# Side-chain changes in a minibinder against a Parasutterella GNAT acetyltransferase

The binder covers a stretch of β-sheet on a GNAT-family acetyltransferase from Parasutterella, together with parts of an adjoining helix and loop. This surface mixes nonpolar side chains with acidic and basic ones. All structures and binding outcomes here are computed predictions, with no experimental measurement behind them.

Target sequence: MEIFDVPGLTLRHELKAGDLGRLIEFSGIYGHSNFDYPIAFEGYVAETFAEFVINPKPLNRLWMVEDEQGLVGTIGVVDRGDTAQLRWFSVRPDWRENNLGKFLFGAAMEYIQENDFQKAWLSTFSESEIAIAFYKRRGFRIMVETDVEIGGKNYHEIVMEKSFLT

Starting minibinder, 71 residues: SSEERVKKAFSLLVKAARKGGKAVEEFRDYVSSLSERDQQLVVEVVKEFVNYYDDSPKERMQELVKKFLGN

Here is the predicted structure of the unmutated complex.
């Protein structure tokens, strides 16, 4: 179990009533505020969170960091069998300069390695240059690039992966 | 180039799997216009990368490849 001791913040893993809505809102606001994503993006987020809850896999895990106002940061691990998908990685803007992102990503990656997944992977869009650099520094490489349309706008979707086998 | 055509076909496939409807027709029409060689490359690319998609779009991508590319 990772140790989390930051004054004013709490970390939890288990969902409570209403949390699905809060998670969808948090991720949707993140995408809109940072990238001007349309409402259809929030719809995709809602679909993916619903699947995570309705059809849970044995090694699924969620990190939720909260202050008195609500969610501050999240990351999820989705069990894909031999691989683990990192998903819903978001940090509220007022916490981006405080290593919370590094902590959350590190905790998720440690969990993935402790549970013997062969690979970790994630999807992002090309305009997330800071996030892509963050992943590259941690050994992720680009595997797939596709053009997607969301809400009438075109995006370049990128799949990035880190393999644990040598 | 073959790489550009295969990449476009893959993007259209992902769109078709997520949206259905006219996106399926667009994928069908595009891949039907490809050479037999490029069609086979699309099949290979799908096999390599389909596991990066959620279960529903993944299953639909596999269905569409079987239906329109005969695998």
């Amino acid at each position: 179990m990772e140790i989390f001791d930051v004054p004013g913040l709490t970390l939890r893993h288990e969902l409570k009533a209403g949390d699905l809505g809060r998670l969808i809102e948090f991720s949707g606001i993140y995408g809109h505020s940072n990238f001007d994503y349309p409402i259809a993006f929030e719809g995709y987020v809602a679909e993916t969170f619903a699947e995570f809850v309705i059809n849970p896999k044995p090694l699924n895990r969620l990190w939720m960091v909260e202050d008195e106002q609500g969610l501050v940061g999240t990351i999820g691990v989705v069990d894909r069998g031999d691989t683990a998908q990192l998903r819903w990685f978001s940090v509220r803007p007022d916490w981006r300069e405080n290593n919370l992102g590094k902590f959350l990503f590190g905790a998720a990656m440690e969990y993935i390695q402790e549970n013997d997944f062969q690979k970790a992977w994630l999807s992002t869009f090309s305009e997330s240059e800071i996030a892509i650099a963050f992943y590259k520094r941690r050994g992720f490489r680009i595997m797939v690039e596709t053009d997607v349309e969301i809400g009438g706008k075109n995006y370049h979707e990128i799949v990035m992966e880190k393999s644990f086998l040598t | 180039s073959s790489e550009e055509r295969v990449k476009k076909a893959f993007s259209l496939l992902v769109k078709a799997a997520r949206k259905g409807g006219k996106a399926v027709e667009e994928f069908r029409d595009y891949v039907s216009s490809l050479s037999e060689r490029d069609q086979q490359l699309v099949v290979e690319v799908v096999k390599e990368f389909v596991n990066y998609y959620d279960d529903s779009p993944k299953e639909r991508m596999q269905e569409l490849v079987k239906k329109f590319l005969g695998n």

Each mutant is made from the current lead, meaning the best design so far, and is compared with it.

## Helix 1 and the region around the helix 3–4 loop

F10S changes a phenylalanine in binder helix 1 that rests against target V144 and T146. There is reason to expect that it weakens binding, and it is not kept. The mutant cannot be placed reliably on the target, probably because serine is too small and polar to cover the strand as the ring does.

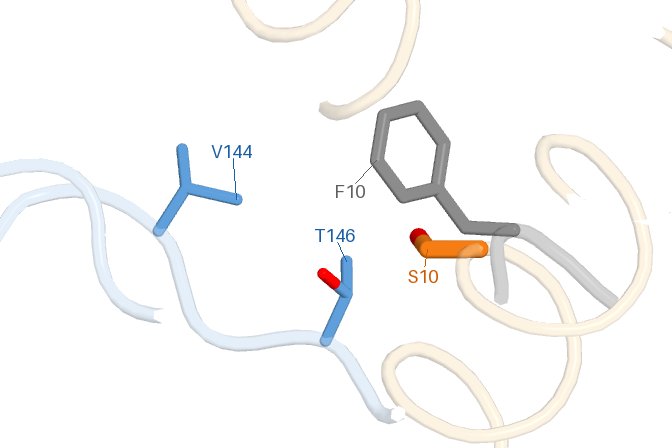
F10S is shown with the old side chain in gray, the new one in orange, and target V144 and T146 in blue. Each close-up shows one of several predicted models, with close polar atoms joined by dashes; the discussion ignores those that don't recur across predictions.

R18K alters the helix 1 arginine that forms a salt bridge with target E157. Following this change, predicted binding is reduced, and no dependable bound arrangement emerges. Lysine retains the positive charge, so the site appears to need the longer reach or the broad hydrogen-bonding group of arginine.

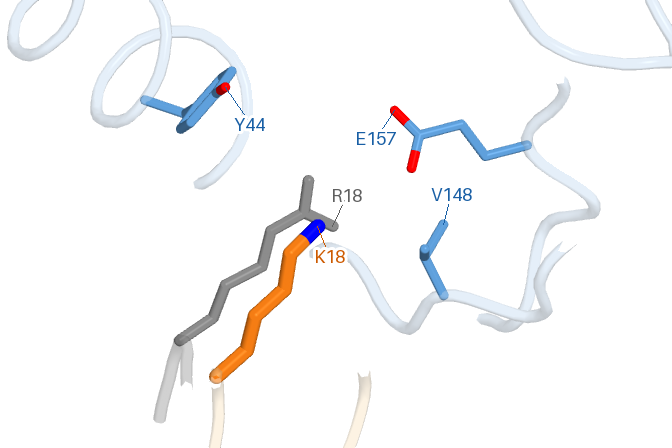
R18K is shown with target Y44, V148 and E157.

F49L replaces a helix 3 ring that lies on target V144. The modelled interaction keeps about the strength of the current lead, which stays in place. Leucine still meets V144, suggesting that this contact does not require a ring. Elsewhere, binder K7 loses its salt bridge to target E145, and binder K19 its hydrogen bond to the backbone of target E149, without evident cost.

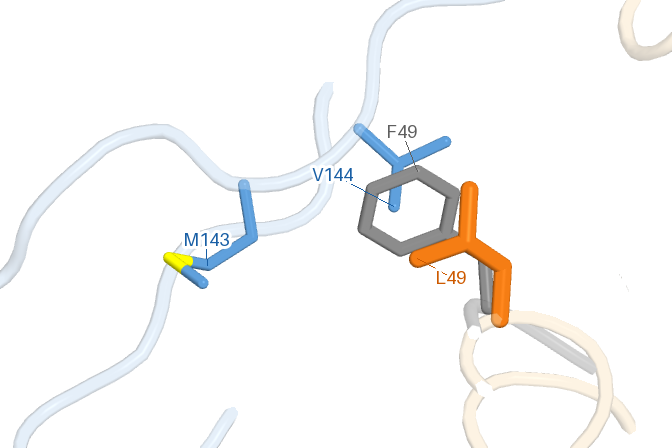
F49L appears beside target M143 and V144.

D55H changes a helix 4 aspartate that sits near the like charge of target E51. With histidine in place, predicted binding is weaker than for the current lead. Removing a repulsion might seem helpful, but the mutant has no well-defined position on the target, and the contacts do not explain the loss.

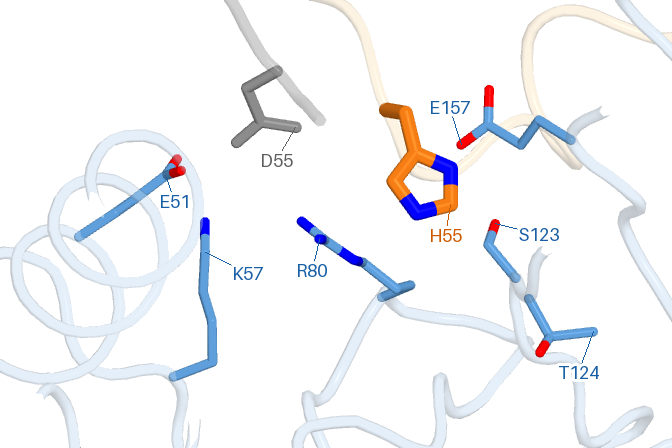
The D55H mutant is laid onto the earlier design's pose, with target residues including E51, K57, R80 and E157.

Y52K replaces a tyrosine in the binder loop between helices 3 and 4. It nestles among target W121, M143, V144, V159 and E161, and hydrogen-bonds to E161. The prediction for this mutant is that it binds worse. No reliable complex is obtained. Although lysine could in principle pair with E161, a flexible charged chain is probably a poor substitute for a flat ring on this largely nonpolar patch.

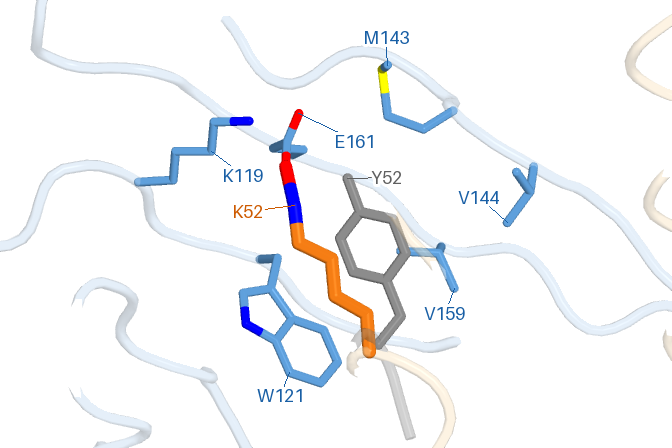
Y52K is shown among target K119, W121, M143, V144, V159 and E161.

L64I alters a helix 4 residue with no persistent target contact. There is reason to expect binding that is neither stronger nor weaker, so the starting design remains the current lead. Isoleucine also stays clear of the target, as seems reasonable for a conservative change away from the interface, although binder K19 loses its hydrogen bond to the target E149 backbone.

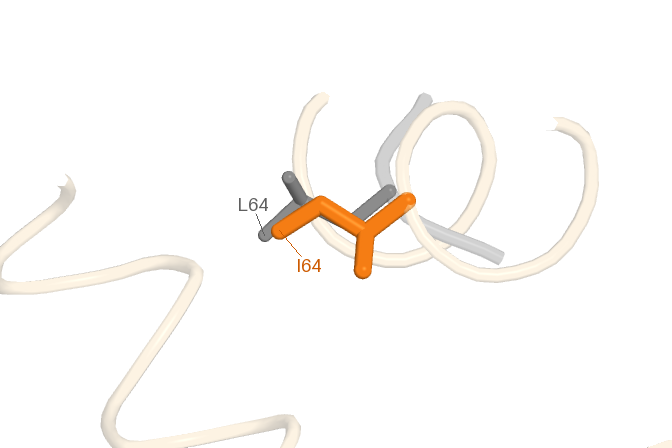
L64I is shown with no target residue near enough to draw.

## Helices 1 and 3 along the target strand

V45Y changes a helix 3 valine that makes no steady contact with the target. Following this change, predicted binding is enhanced, and the mutant becomes the current lead. The tyrosine just grazes target V144, while binder F49 gains contact with target M143 and binder K7 loses its salt bridge to target E145. The larger side chain may help by extending the nonpolar packing around F49.

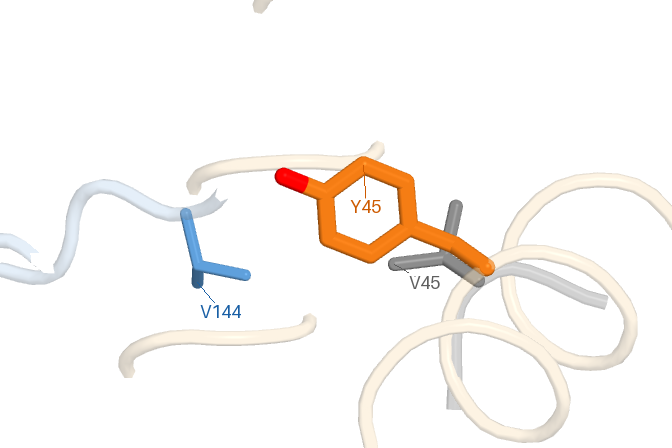
V45Y appears next to target V144.

K15A removes a helix 1 lysine that pairs with target E149 in the starting design but has no lasting partner in the current lead. The modelled interaction gains strength, and K15A is carried forward with V45Y. Alanine does not engage the target either, so the contacts offer no explanation. Its strong preference for helices may steady this segment.

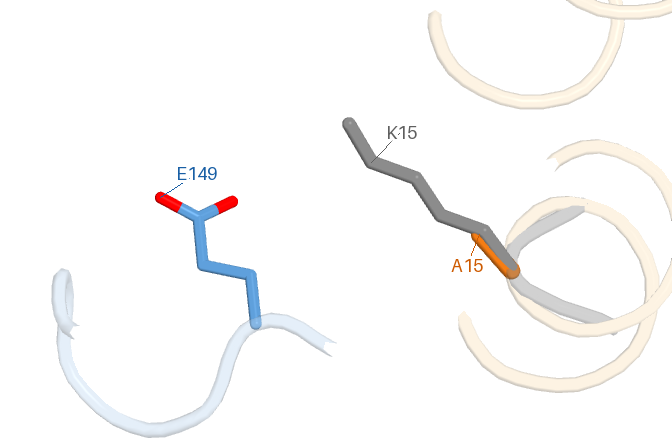
K15A is shown with target E149.

R18Q puts a neutral amide in place of the binder arginine paired with target E157. With glutamine there, binding is predicted to be far weaker than for the current lead. The mutant finds no convincing placement. Glutamine can form hydrogen bonds, but it lacks both the charge and the reach that this site seems to require.

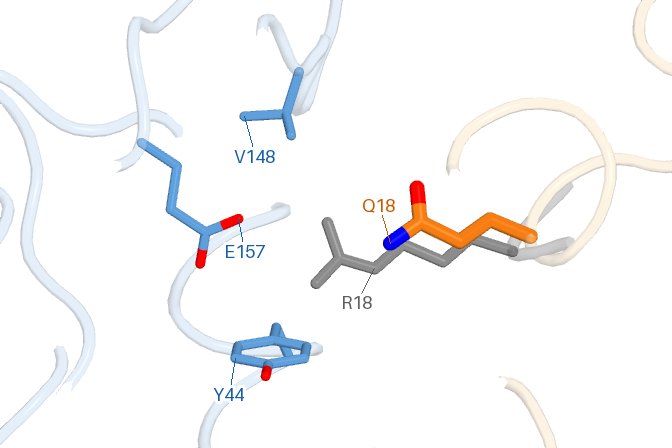
R18Q appears with target Y44, V148 and E157.

S11L changes a helix 1 serine that sits against target D147 and hydrogen-bonds to its backbone. The computed result is that this mutant binds much worse. Its position on the target is uncertain. Leucine has no hydroxyl to offer the backbone, and its bulk probably prevents the helix from approaching the strand closely.

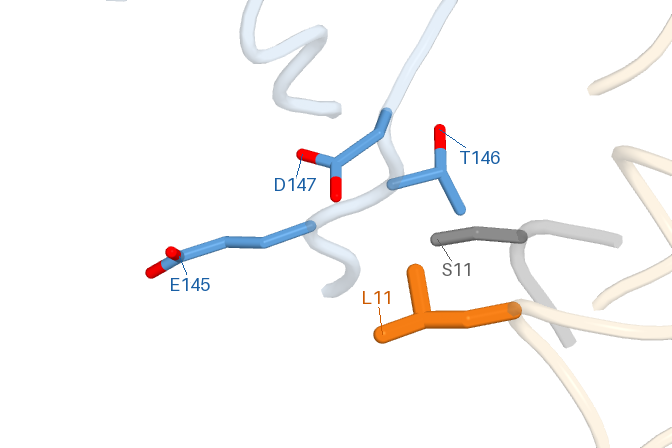
S11L is shown beside target E145, T146 and D147.

R18A cuts the binder arginine that bridges to target E157 back to a methyl group. There is reason to expect far weaker binding, and the current lead is unchanged. Again no trustworthy complex results. Taken together, lysine, glutamine and alanine suggest that both the charge and the shape of arginine matter here.

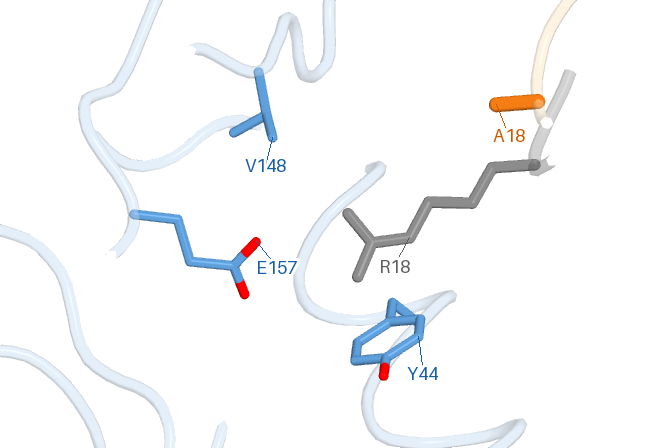
R18A is drawn with target Y44, V148 and E157.

## The helix 3–4 loop and its flanks

Y52F removes the hydroxyl from the binder tyrosine that lies against target W121, M143, V159 and E161 and hydrogen-bonds to E161. Following this change, computed binding is reduced. Phenylalanine keeps the same packing partners but cannot make the hydrogen bond, which implies that the hydroxyl contributes something beyond the ring.

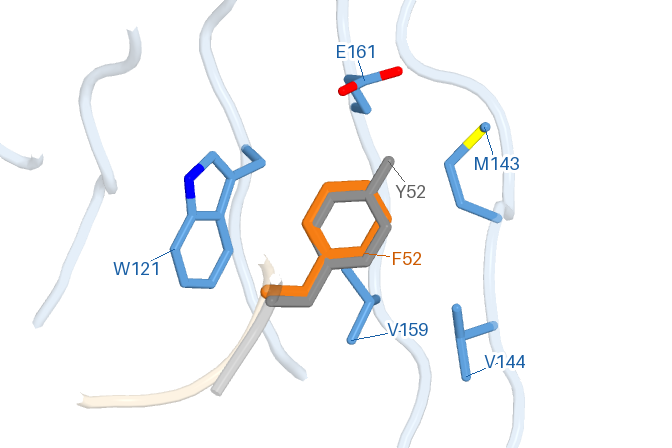
Y52F is shown among target W121, M143, V144, V159 and E161.

S56K replaces a serine early in helix 4 that has no sustained contact with the target. The predicted interaction gains strength over the current lead, and the change is kept. The lysine has no steady partner itself, but neighbouring binder D55 gains a salt bridge with target K57. A small local rearrangement may be responsible, perhaps helped by added positive charge near the acidic target helix.

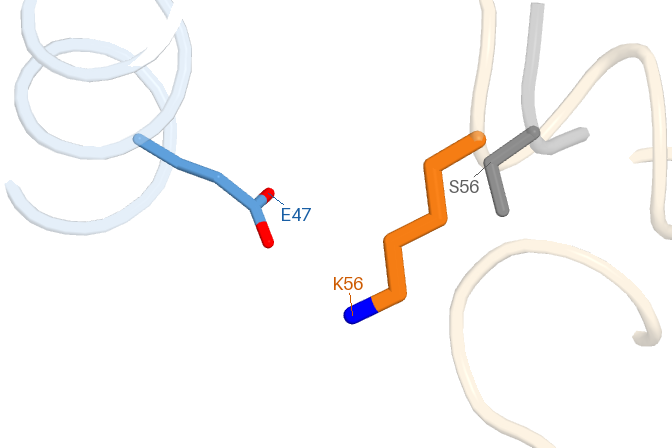
S56K appears with target E47.

F49H changes the helix 3 phenylalanine, which now touches target M143 as well as V144. With histidine in place, predicted binding is about the same as for the current lead, and the change is not adopted. Histidine retains only the V144 contact. Binder S11 gains packing with target T146 and binder Y52 with V144, while binder Y45 leaves V144 and binder D55 parts from target E51 and K57. These shifts may offset one another, and position 49 again looks tolerant.

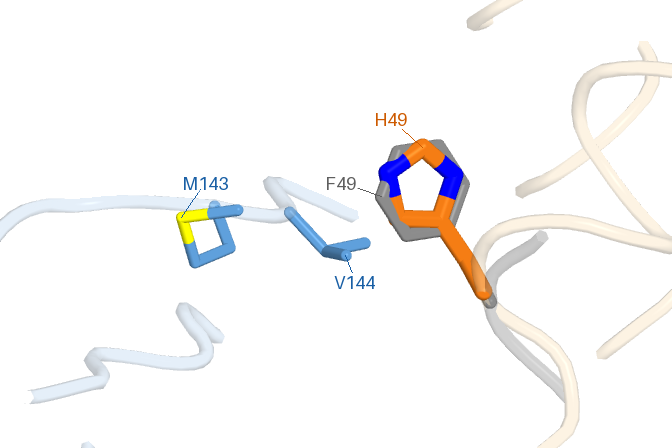
F49H is drawn beside target M143 and V144.

D54N neutralises a binder loop aspartate that forms salt bridges with target R80 and R87 and a hydrogen bond with target Y44. The prediction here is much worse binding. Asparagine hydrogen-bonds to the same arginines but no longer to Y44. Binder S11 and Y52 gain some packing, while binder Y45 loses target V144 and binder D55 loses target K57. Because the side chain hardly changes size, the missing negative charge is the likely cause.

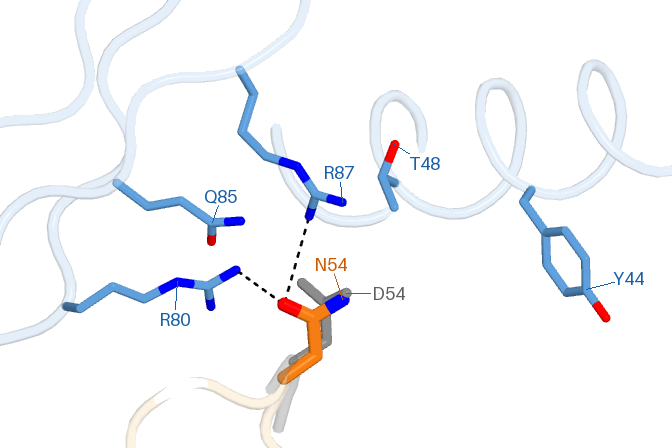
D54N is shown with target Y44, T48, R80, Q85 and R87.

Y53L replaces a binder loop tyrosine that only brushes target W121, V144 and T146. There is reason to expect that it makes binding weaker, and the tyrosine is retained. Leucine makes no lasting target contact. Binder F10 and Y45 lose target V144, binder Y52 trades target M143 for V144, and binder F49 gains target T146. The Y53 ring may therefore serve mainly to position the aromatic residues around it.

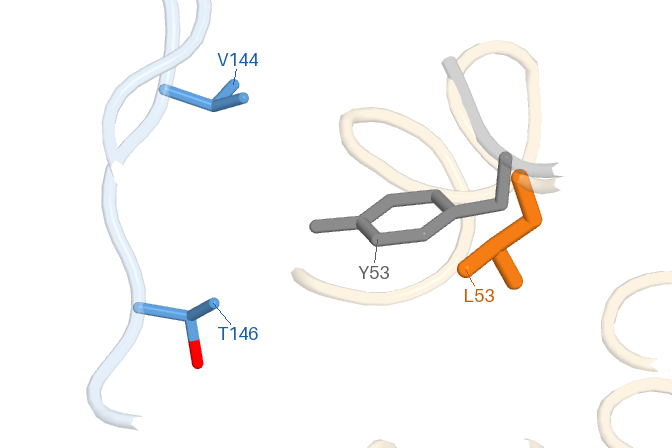
Y53L appears with target V144 and T146.

## Helices 1 and 3 and the adjoining loop

A17G changes a helix 1 alanine that has no stable contact with the target. Following this change, modelled binding is enhanced, and the mutant becomes the current lead. Glycine adds no contact, and binder K19 loses its salt bridge to target E149, so the contacts do not account for the gain. Glycine usually destabilises helices, although extra freedom beside binder R18 could conceivably improve the fit.

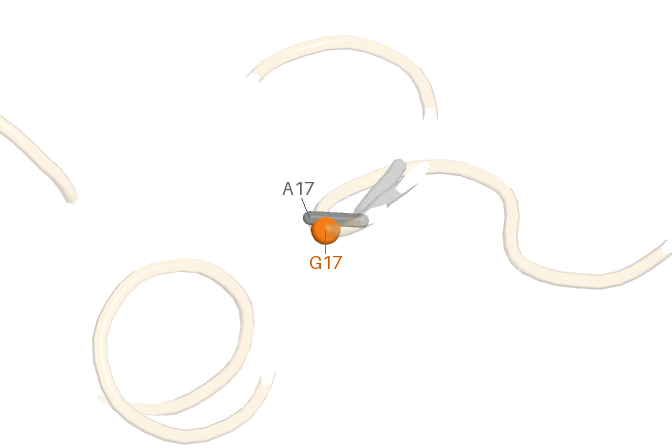
A17G is shown without target residues, as none lies close enough.

E48K reverses the charge of a helix 3 residue with no regular target partner. The computed interaction roughly keeps the strength of the current lead, and the change is not carried forward. Binder K19 regains its salt bridge with target E149, but the new lysine remains unpaired, probably too far from the target for its charge to matter.

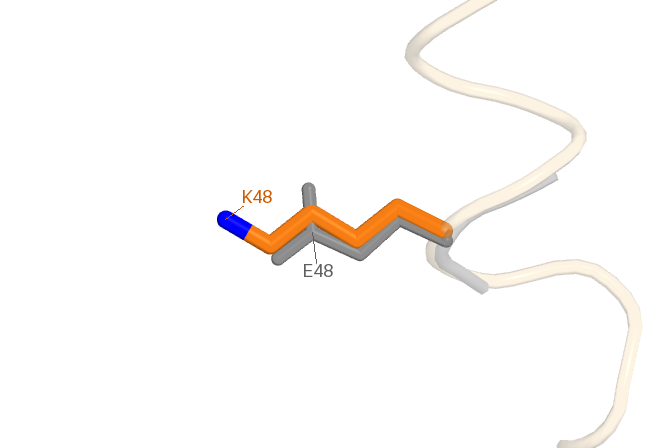
E48K is shown with no target residue in drawing range.

D54A removes the binder carboxylate that pairs with target R80 and R87, hydrogen-bonds to target Y44 and lies near target E51. With alanine in place, expected binding is far weaker than for the current lead. Alanine merely rests against R80. Binder K19 recovers its salt bridge to target E149, and binder D55 is no longer close to E51, but neither compensates. As with D54N, the result points to a need for negative charge beside the arginines.

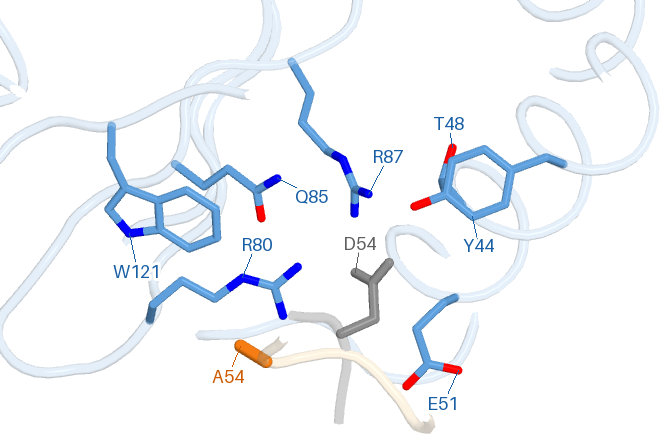
D54A is shown among target Y44, T48, E51, R80, Q85, R87 and W121.

## The interface as a whole

The best design overall carries K15A/A17G/V45Y/S56K. It is predicted to bind far better than the starting design, and its modelled interface is well defined.

Final sequence: SSEERVKKAFSLLVAAGRKGGKAVEEFRDYVSSLSERDQQLVVEYVKEFVNYYDDKPKERMQELVKKFLGN

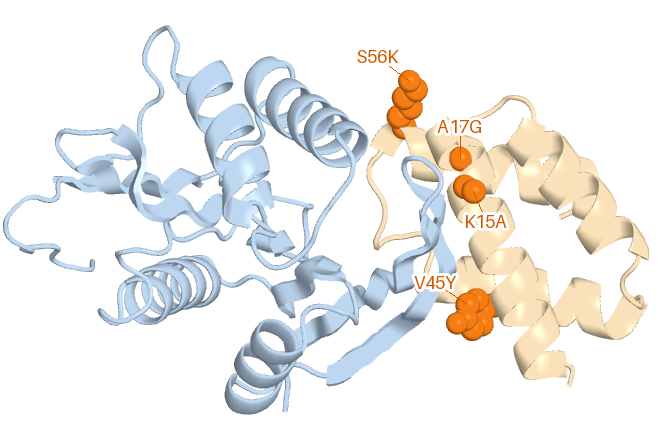
The final complex is shown with the target in pale blue, the binder in pale orange, and the side chains that differ from the start as orange spheres.

On binder helix 1, the predictions favor a large nonpolar side chain such as F10 over target V144 and T146, a small hydrogen-bonding one such as S11 at the target D147 backbone, and arginine at position 18 facing target E157. In the binder loop, they favor tyrosine at 52, with its ring on target W121, M143 and V159 and its hydroxyl at E161. They also favor a supporting tyrosine at 53 and aspartate at 54 against target R80 and R87.

Around these anchors, the preferred binder residues are Y45, A15, G17 and K56, although only Y45 touches the target steadily. D55 is better kept than changed to histidine, despite the nearby like charge. Binder positions 48, 49 and 64 tolerate the changes tried.

Losing the ring at binder position 10, 52 or 53, or just the Y52 hydroxyl, lowers predicted binding, as does lysine at 18. The changes most to avoid, given their large predicted losses, are removing the charge of binder R18 or D54 and putting a bulky nonpolar residue in place of S11.